The target is a DUF5666 domain-containing protein from an Acidobacteriota bacterium.

Target sequence: MKLRWIVFLLAVLATLPAFAHGDKKHVIGTIEKISPESVTVKTEDGKSVDVKLAATTAYVTKDRKPAKFSDVAVGQRVVIHATSKGADLIADEVQYAPAGAGAKSGG

Starting nanobody, numbered sequentially along its chain: QVQLVESGGGLVQAGGSLRLSCAASGFTSSDYWTYWYRQAPGKEREWVAAISSDGSDTEYADSVKGRFTISRDNAKNTVYLQMNSLKPEDTAVYYCYVARGDTYWGQGTQVTVSA

A model of the two together, with the target as the first chain:
């Protein structure tokens, strides 16, 4: 093994702090519980994942139309873009599929 | 008090480039995700691109992937949309949007792409 490989590894490690901004996580599943402080998502593998909500959390529909926290409900499919901070996941964006948006209007 | 101002629109030939700016005032835009939307006459406003608060995560509509780049300069409280390889189908009013409590849209900037 040549010493040049060790130097390359050290140079790559020196840039890892910038890569730490990639602590972004996607939480995908169905909403089990929701409150103003957090949402619990059941993922495809059956695990329940808690994500904290913040005043800065954006809410959009699946088609990226603007929405509000009050539009989000238990049973909806979601994709949450979150940031990992220690043991916590903090939601940056909650993207939800309205549960039969036309069907709910029952018109 | 709270304001988003888009600029940089104009008339450009197909294949050309434009850079749009979304300048925020009255709040710190780096606390929020910022989105670009566009609306052609007689059509619904459609999503174009999104950028995370720190700029590390970007997403694009399929119709603009590889041609448009969203970026931000948080020291200037400004988000950008670099539009390359423009097509007549990109003709629209472009709006920036930030979802904070109240919904905030800018007034829009017209982009017109001639064949």
């Amino acid at each position: 093994m040549k010493l040049r490989w060790i130097v390359f590894l050290l140079a790559v490690l020196a840039t890892l702090p910038a890569f730490a901004h990639g602590d972004k996580k996607h939480v995908i599943g169905t909403i089990e519980k929701i409150s103003p402080e957090s949402v619990t998502v059941k993922t495809e593998d059956g695990k329940s994942v808690d994500v904290k909500l913040a005043a800065t959390t954006a809410y959009v529909t699946k088609d990226r139309k603007p929405a509000k926290f009050s539009d989000v409900a238990v049973g909806q499919r979601v994709v949450i873009h979150a940031t990992s901070k220690g043991a916590d996941l903090i939601a940056d964006e909650v993207q939800y599929a309205p549960a039969g948006a036309g069907a709910k209007s029952g018109g | 008090q709270v304001q988003l101002v888009e600029s940089g629109g104009g008339l450009v030939q197909a294949g050309g480039s434009l850079r749009l700016s979304c300048a925020a005032s009255g709040f710190t835009s780096s606390d929020y995700w910022t989105y670009w939307y566009r609306q052609a006459p007689g059509k619904e406003r459609e999503w174009v691109a999104a950028i995370s608060s720190d700029g590390s995560d970007t997403e694009y509509a399929d119709s603009v992937k590889g041609r448009f780049t969203i970026s931000r300069d948080n020291a200037k409280n400004t988000v950008y949309l670099q539009m390359n390889s423009l097509k007549p189908e990109d003709t629209a009013v472009y709006y920036c949007y930030v979802a904070r409590g109240d919904t905030y849209w800018g007034q829009g900037t017209q982009v017109t792409v001639s064949a």

All structures here, and all judgments of whether a mutation helps, harms or preserves binding, are computed rather than measured.

## Trial 1: Position 59

What does arginine in place of Glu59 do in the binder's CDR2? The variant is inferior by the score to its parent, the starting design. Glu59 forms a salt bridge with target Arg64 and a hydrogen bond to target His81, despite lying near target Glu93. The variant has no reliable pose, but reversing the charge plausibly turns attraction to Arg64 into repulsion.

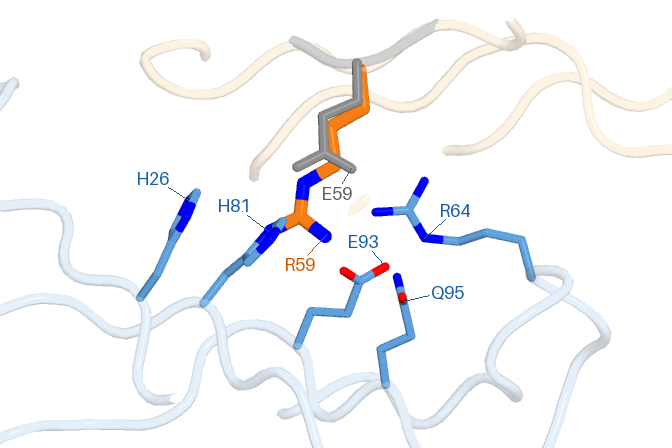
Arginine (orange) in place of Glu59 (gray), overlaid on the parent's pose, with target residues including Arg64, His81 and Glu93 in blue. Throughout, dashed lines are the polar contacts of just the one model drawn; the text counts only contacts that most of the models share.

## Trial 2: Position 99

Is there room in CDR3 for isoleucine in place of Ala99? By the model, this variant is less likely to bind. The alanine's methyl group rests against target Ala58, whereas the isoleucine variant cannot be placed with confidence. A branched side chain may be too bulky for so close an approach.

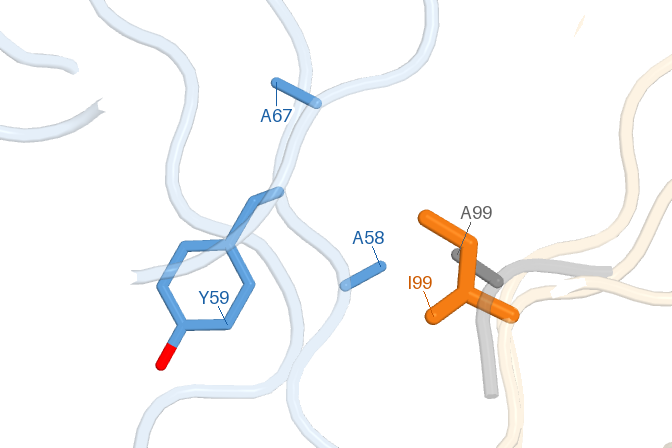
Isoleucine in place of Ala99, with target Ala58, Tyr59 and Ala67.

## Trial 3: Position 99

How does histidine fare in place of Ala99? It too is inferior by the score. No dependable arrangement replaces the contact with target Ala58. Histidine and isoleucine differ in chemistry but are both larger than alanine, which suggests that space is the constraint.

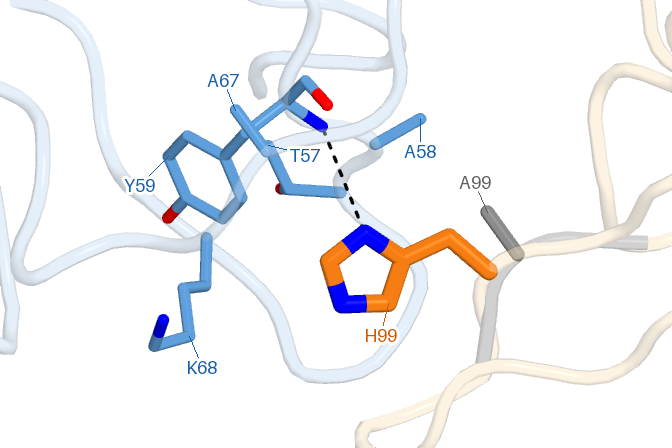
Histidine in place of Ala99, with target Thr57, Ala58, Tyr59, Ala67 and Lys68.

## Trial 4: Positions 54 and 59

What happens in CDR2 with glutamate in place of Asp54 and threonine in place of Glu59? The model rates binding as less likely. In the parent, these positions form salt bridges with target Lys24 and Arg64, respectively, while the variant's pose is uncertain. One mutation lengthens an acid and the other removes one, and either could be responsible.

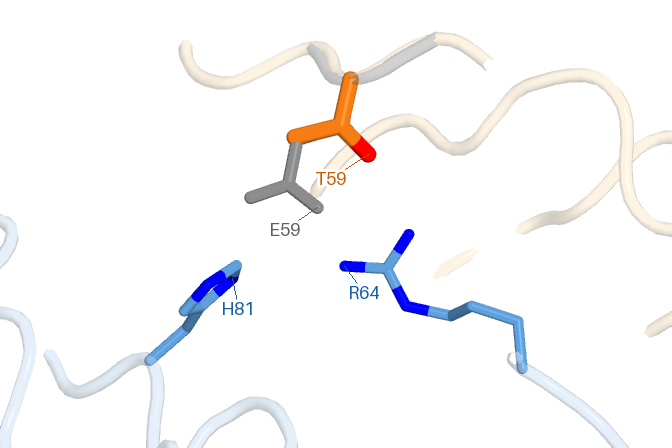
Threonine in place of Glu59, overlaid on the parent's pose, with target Arg64 and His81.

## Trial 5: Position 56

Does glutamine in place of Ser56, also in CDR2, make a difference? The two designs are about level by the score, and the parent stays. Serine only grazes target Lys24, and glutamine finds no lasting partner, so there seems little to lose or gain.

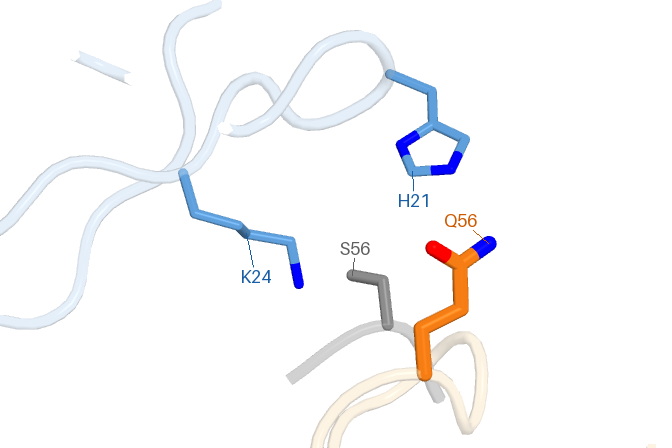
Glutamine in place of Ser56, with target His21 and Lys24.

## Trial 6: Position 97

Can valine serve in place of Tyr97 in CDR3? By the score, the result is inferior. Tyrosine lies against target Pro66, and the valine variant has no trustworthy pose. Aromatic rings pair well with proline rings, and valine, though hydrophobic, probably lacks the reach and the flat face.

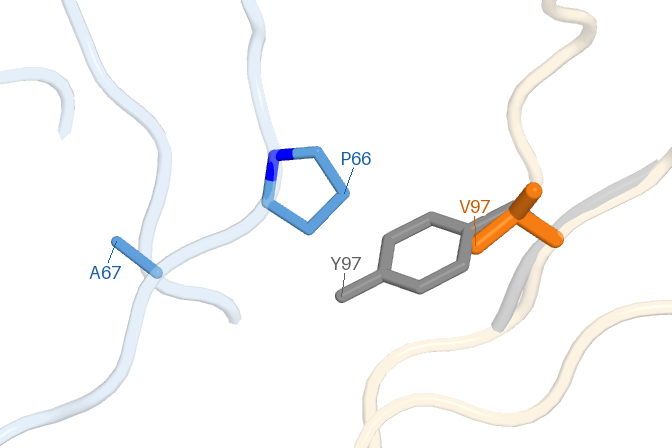
Valine in place of Tyr97, with target Pro66 and Ala67.

## Trial 7: Position 97

What about a longer side chain, arginine in place of Tyr97? This design is less likely to bind, by the model. Its contacts are unresolved, but a flexible, charged chain seems a poor substitute for a ring against target Pro66, particularly on a loop already rich in positive charge.

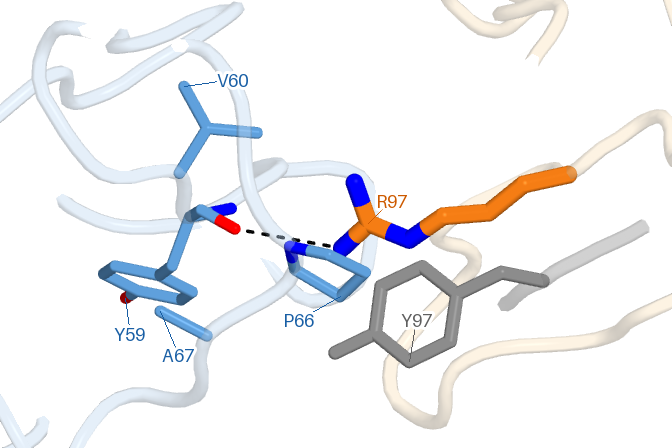
Arginine in place of Tyr97, with target Tyr59, Val60, Pro66 and Ala67.

## Trial 8: Position 97

How does the binder respond to glycine in place of Tyr97? The score marks it as inferior. Glycine has no side chain to cover target Pro66, and no clear pose emerges. Together, the three replacements suggest that the tyrosine ring supplies important packing.

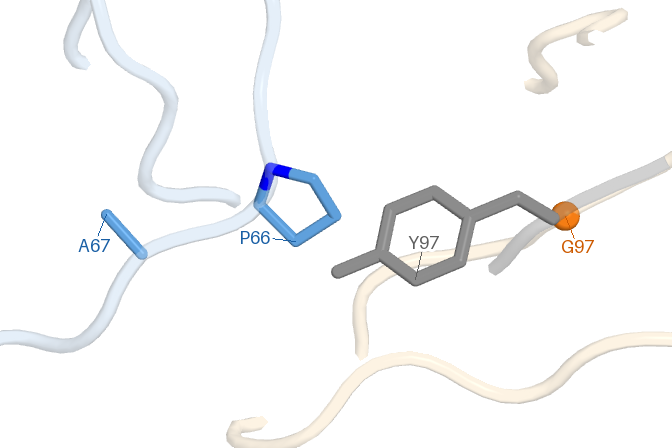
Glycine in place of Tyr97, with target Pro66 and Ala67.

## Trial 9: Positions 35 and 59

What follows from phenylalanine in place of Tyr35 in CDR1, together with glutamine in place of Glu59? Binding becomes less likely, by the model. Tyr35 sits against target Ala58 and Val60 and hydrogen-bonds to target Glu93, while Glu59 pairs with target Arg64. The variant's placement is doubtful. Both mutations roughly preserve shape, so the missing hydroxyl, the missing charge or both may be the cause.

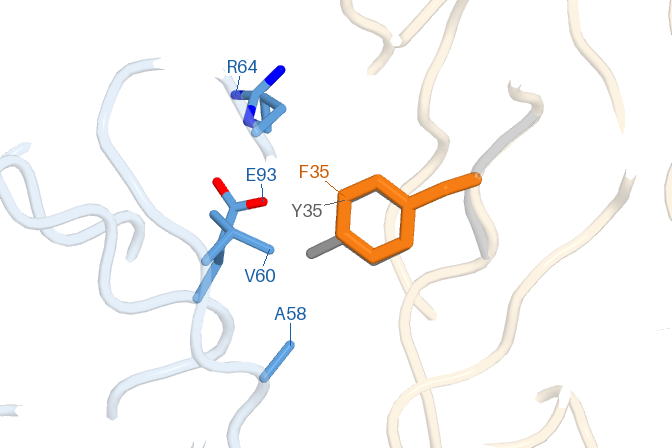
Phenylalanine in place of Tyr35, overlaid on the parent's pose, with target Ala58, Val60, Arg64 and Glu93.

## Trial 10: Position 33

Does tyrosine in place of Trp33 suit CDR1? This variant is superior by the score and becomes the parent. Tryptophan leans on target His81, Asp92 and Glu93. Tyrosine keeps the packing against both acids and makes a hydrogen bond to His81, so a smaller ring with a polar tip appears to suit this polar patch.

Other contacts shift too. Binder Asp31 and Arg100 take over from Tyr32 against target Thr56, and binder Gly101 gains a backbone-to-backbone hydrogen bond with target Ala55.

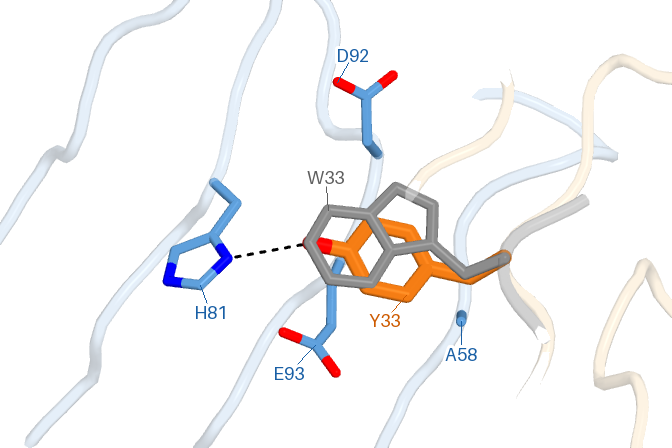
Tyrosine in place of Trp33, with target Ala58, His81, Asp92 and Glu93.

## Trial 11: Position 103

What does glutamate in place of Thr103 do in CDR3? By the model, the design is more likely to bind, so Glu103 joins Tyr33 in the parent. Threonine has no stable contact, and glutamate only brushes target Pro66. Binder Tyr32 returns to target Thr56, while the contacts just gained by Asp31, Arg100 and Gly101 disappear. These changes do not explain the gain, though longer-range attraction to target Lys68 might contribute.

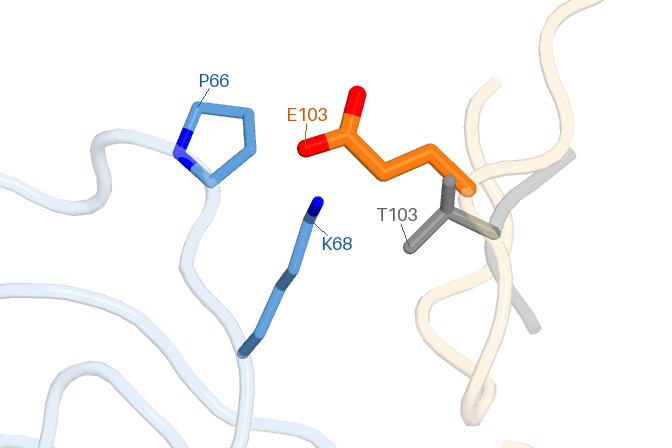
Glutamate in place of Thr103, with the earlier binder overlaid on the new pose beside target Pro66 and Lys68.

## Trial 12: Position 103

Would a hydrophobic residue, isoleucine in place of Glu103, suit this spot? It is far inferior by the score. The light touch on target Pro66 is gone, binder Arg100 replaces Tyr32 against target Thr56, and binder Gly101 regains its bond to target Ala55. Losing the negative charge may matter, but the contacts do not account for so large a drop.

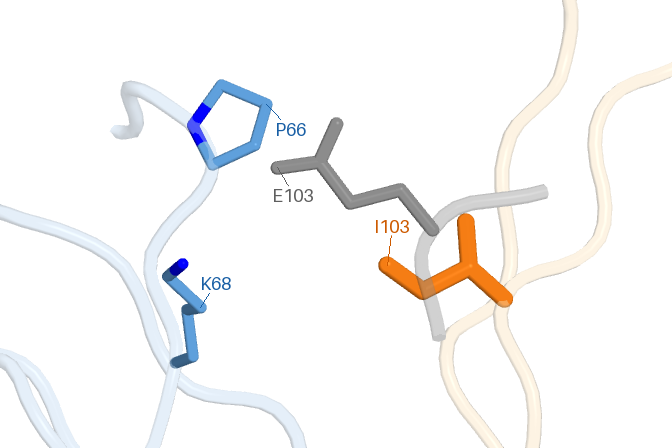
Isoleucine in place of Glu103, with target Pro66 and Lys68.

## Trial 13: Position 54

How does CDR2 take to glycine in place of Asp54? The model finds this variant less likely to bind. The salt bridge to target Lys24 disappears, which is the probable cost, and glycine makes no lasting contact of its own. Elsewhere, binder Asp31 and Arg100 replace Tyr32 against target Thr56.

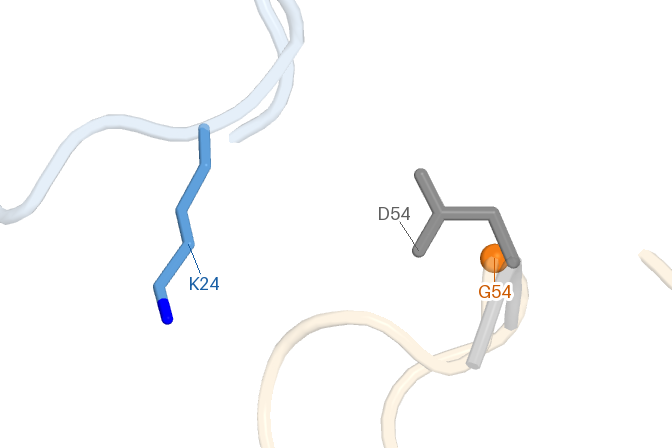
Glycine in place of Asp54, with target Lys24.

## Trial 14: Position 33

What is the effect of alanine in place of Tyr33? Binding is far less likely, by the model. A methyl group can neither hydrogen-bond to target His81 nor cover target Asp92 and Glu93 as the ring does. No convincing pose remains, consistent with this position being an anchor.

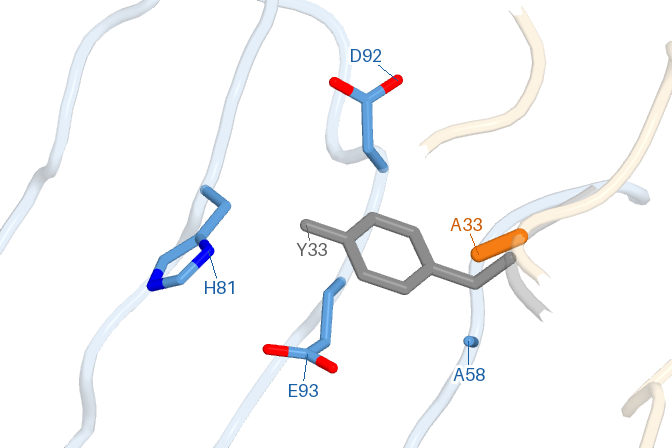
Alanine in place of Tyr33, with target Ala58, His81, Asp92 and Glu93.

## Trial 15: Position 103

How does tryptophan in place of Glu103 compare? By the score, it is inferior to the parent. It trades a glancing contact with target Pro66 for an equally faint one with target Lys68. Glutamate outperforms three uncharged residues here, which hints that charge matters more than added surface.

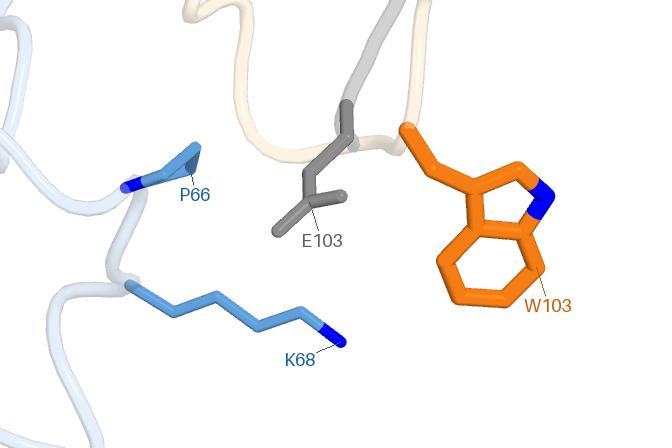
Tryptophan in place of Glu103, with target Pro66 and Lys68.

## Trial 16: Positions 32 and 97

What comes of lysine in place of Tyr32 in CDR1, with isoleucine in place of Tyr97? The pair is far inferior by the score. The parent's two rings meet target Thr56 and Pro66, respectively, and without them the pose is unsettled. Earlier trials cast suspicion on losing Tyr97, but the share of each mutation is unknown.

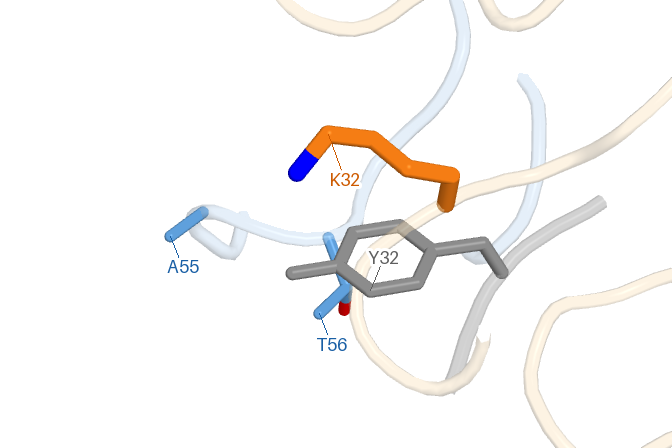
Lysine in place of Tyr32, with target Ala55 and Thr56.

## Trial 17: Position 35

Can asparagine work in place of Tyr35? The model makes this design far less likely to bind. Tyrosine covers target Ala58 and Val60 while hydrogen-bonding to target Glu93, and the variant yields no reliable contacts to compare. Asparagine can form hydrogen bonds, but it is probably too short and polar to do both jobs.

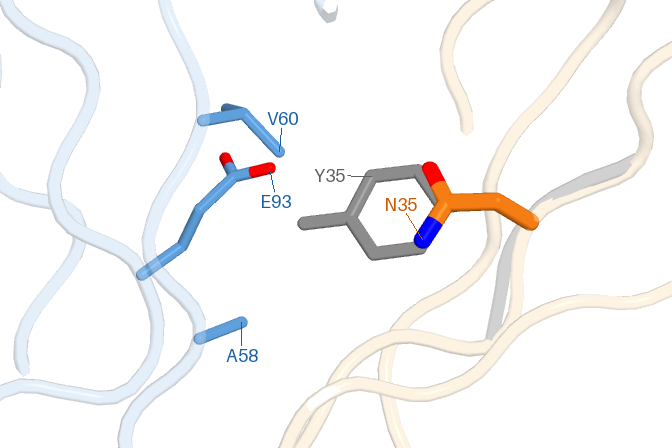
Asparagine in place of Tyr35, overlaid on the parent's pose, with target Ala58, Val60 and Glu93.

## Trial 18: Positions 52 and 57

What happens in CDR2 with aspartate in place of Ser52 and arginine in place of Asp57? The variant is superior by the score, and both mutations are kept. Neither old residue holds a steady contact. Asp52 now forms a salt bridge with target Lys24. Arg57 forms one with target Asp92, lies along target Lys24 and His81, and hydrogen-bonds to the target backbone at Lys25 and Ala82.

Arg57 also brings positive charge close to Lys24, which Asp52 may offset, and neither mutation can be credited alone. Binder Asp31 and Arg100 again replace Tyr32 against target Thr56, and binder Gly101 recovers its backbone bond to target Ala55.

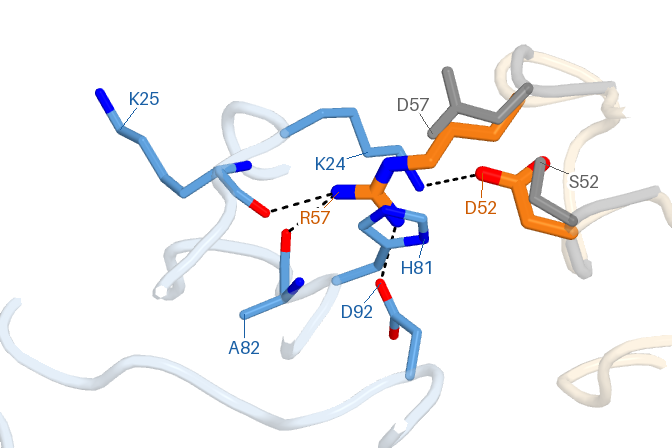
Arginine in place of Asp57 and aspartate in place of Ser52, with target Lys24, Lys25, His81, Ala82 and Asp92.

## The resulting design

The best design overall carries Tyr33, Asp52, Arg57 and Glu103. It is far superior to the start by the score, and its interface is predicted with moderate confidence.

Final sequence: QVQLVESGGGLVQAGGSLRLSCAASGFTSSDYYTYWYRQAPGKEREWVAAIDSDGSRTEYADSVKGRFTISRDNAKNTVYLQMNSLKPEDTAVYYCYVARGDEYWGQGTQVTVSA

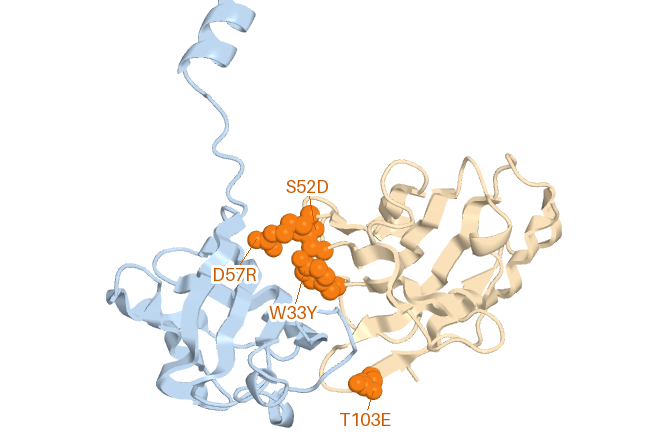
The whole final complex, with the target pale blue, the binder pale orange and the side chains that differ from the start as orange spheres.

## What this target wants from a binder

The predictions favor an aromatic center, with binder Tyr33 against target His81, Asp92 and Glu93, binder Tyr35 across target Ala58, Val60 and Glu93, and binder Tyr97 on target Pro66. Framework residues Tyr37, Trp47 and Trp105 add contacts around target Arg64 and Pro66, although no trial tests them. Binder position 99 appears to need a small side chain.

Around that center, the predictions favor matched charges: acids at binder positions 52 and 54 for target Lys24, glutamate at 59 for target Arg64, and arginine at 57 for target Asp92, with 52 and 57 supported only as a pair. Glutamate is also preferred at 103, despite scant direct contact. The predictions argue against replacing the central tyrosines with nonaromatic residues, enlarging Ala99, or giving up the negative charge at binder positions 54, 59 or 103.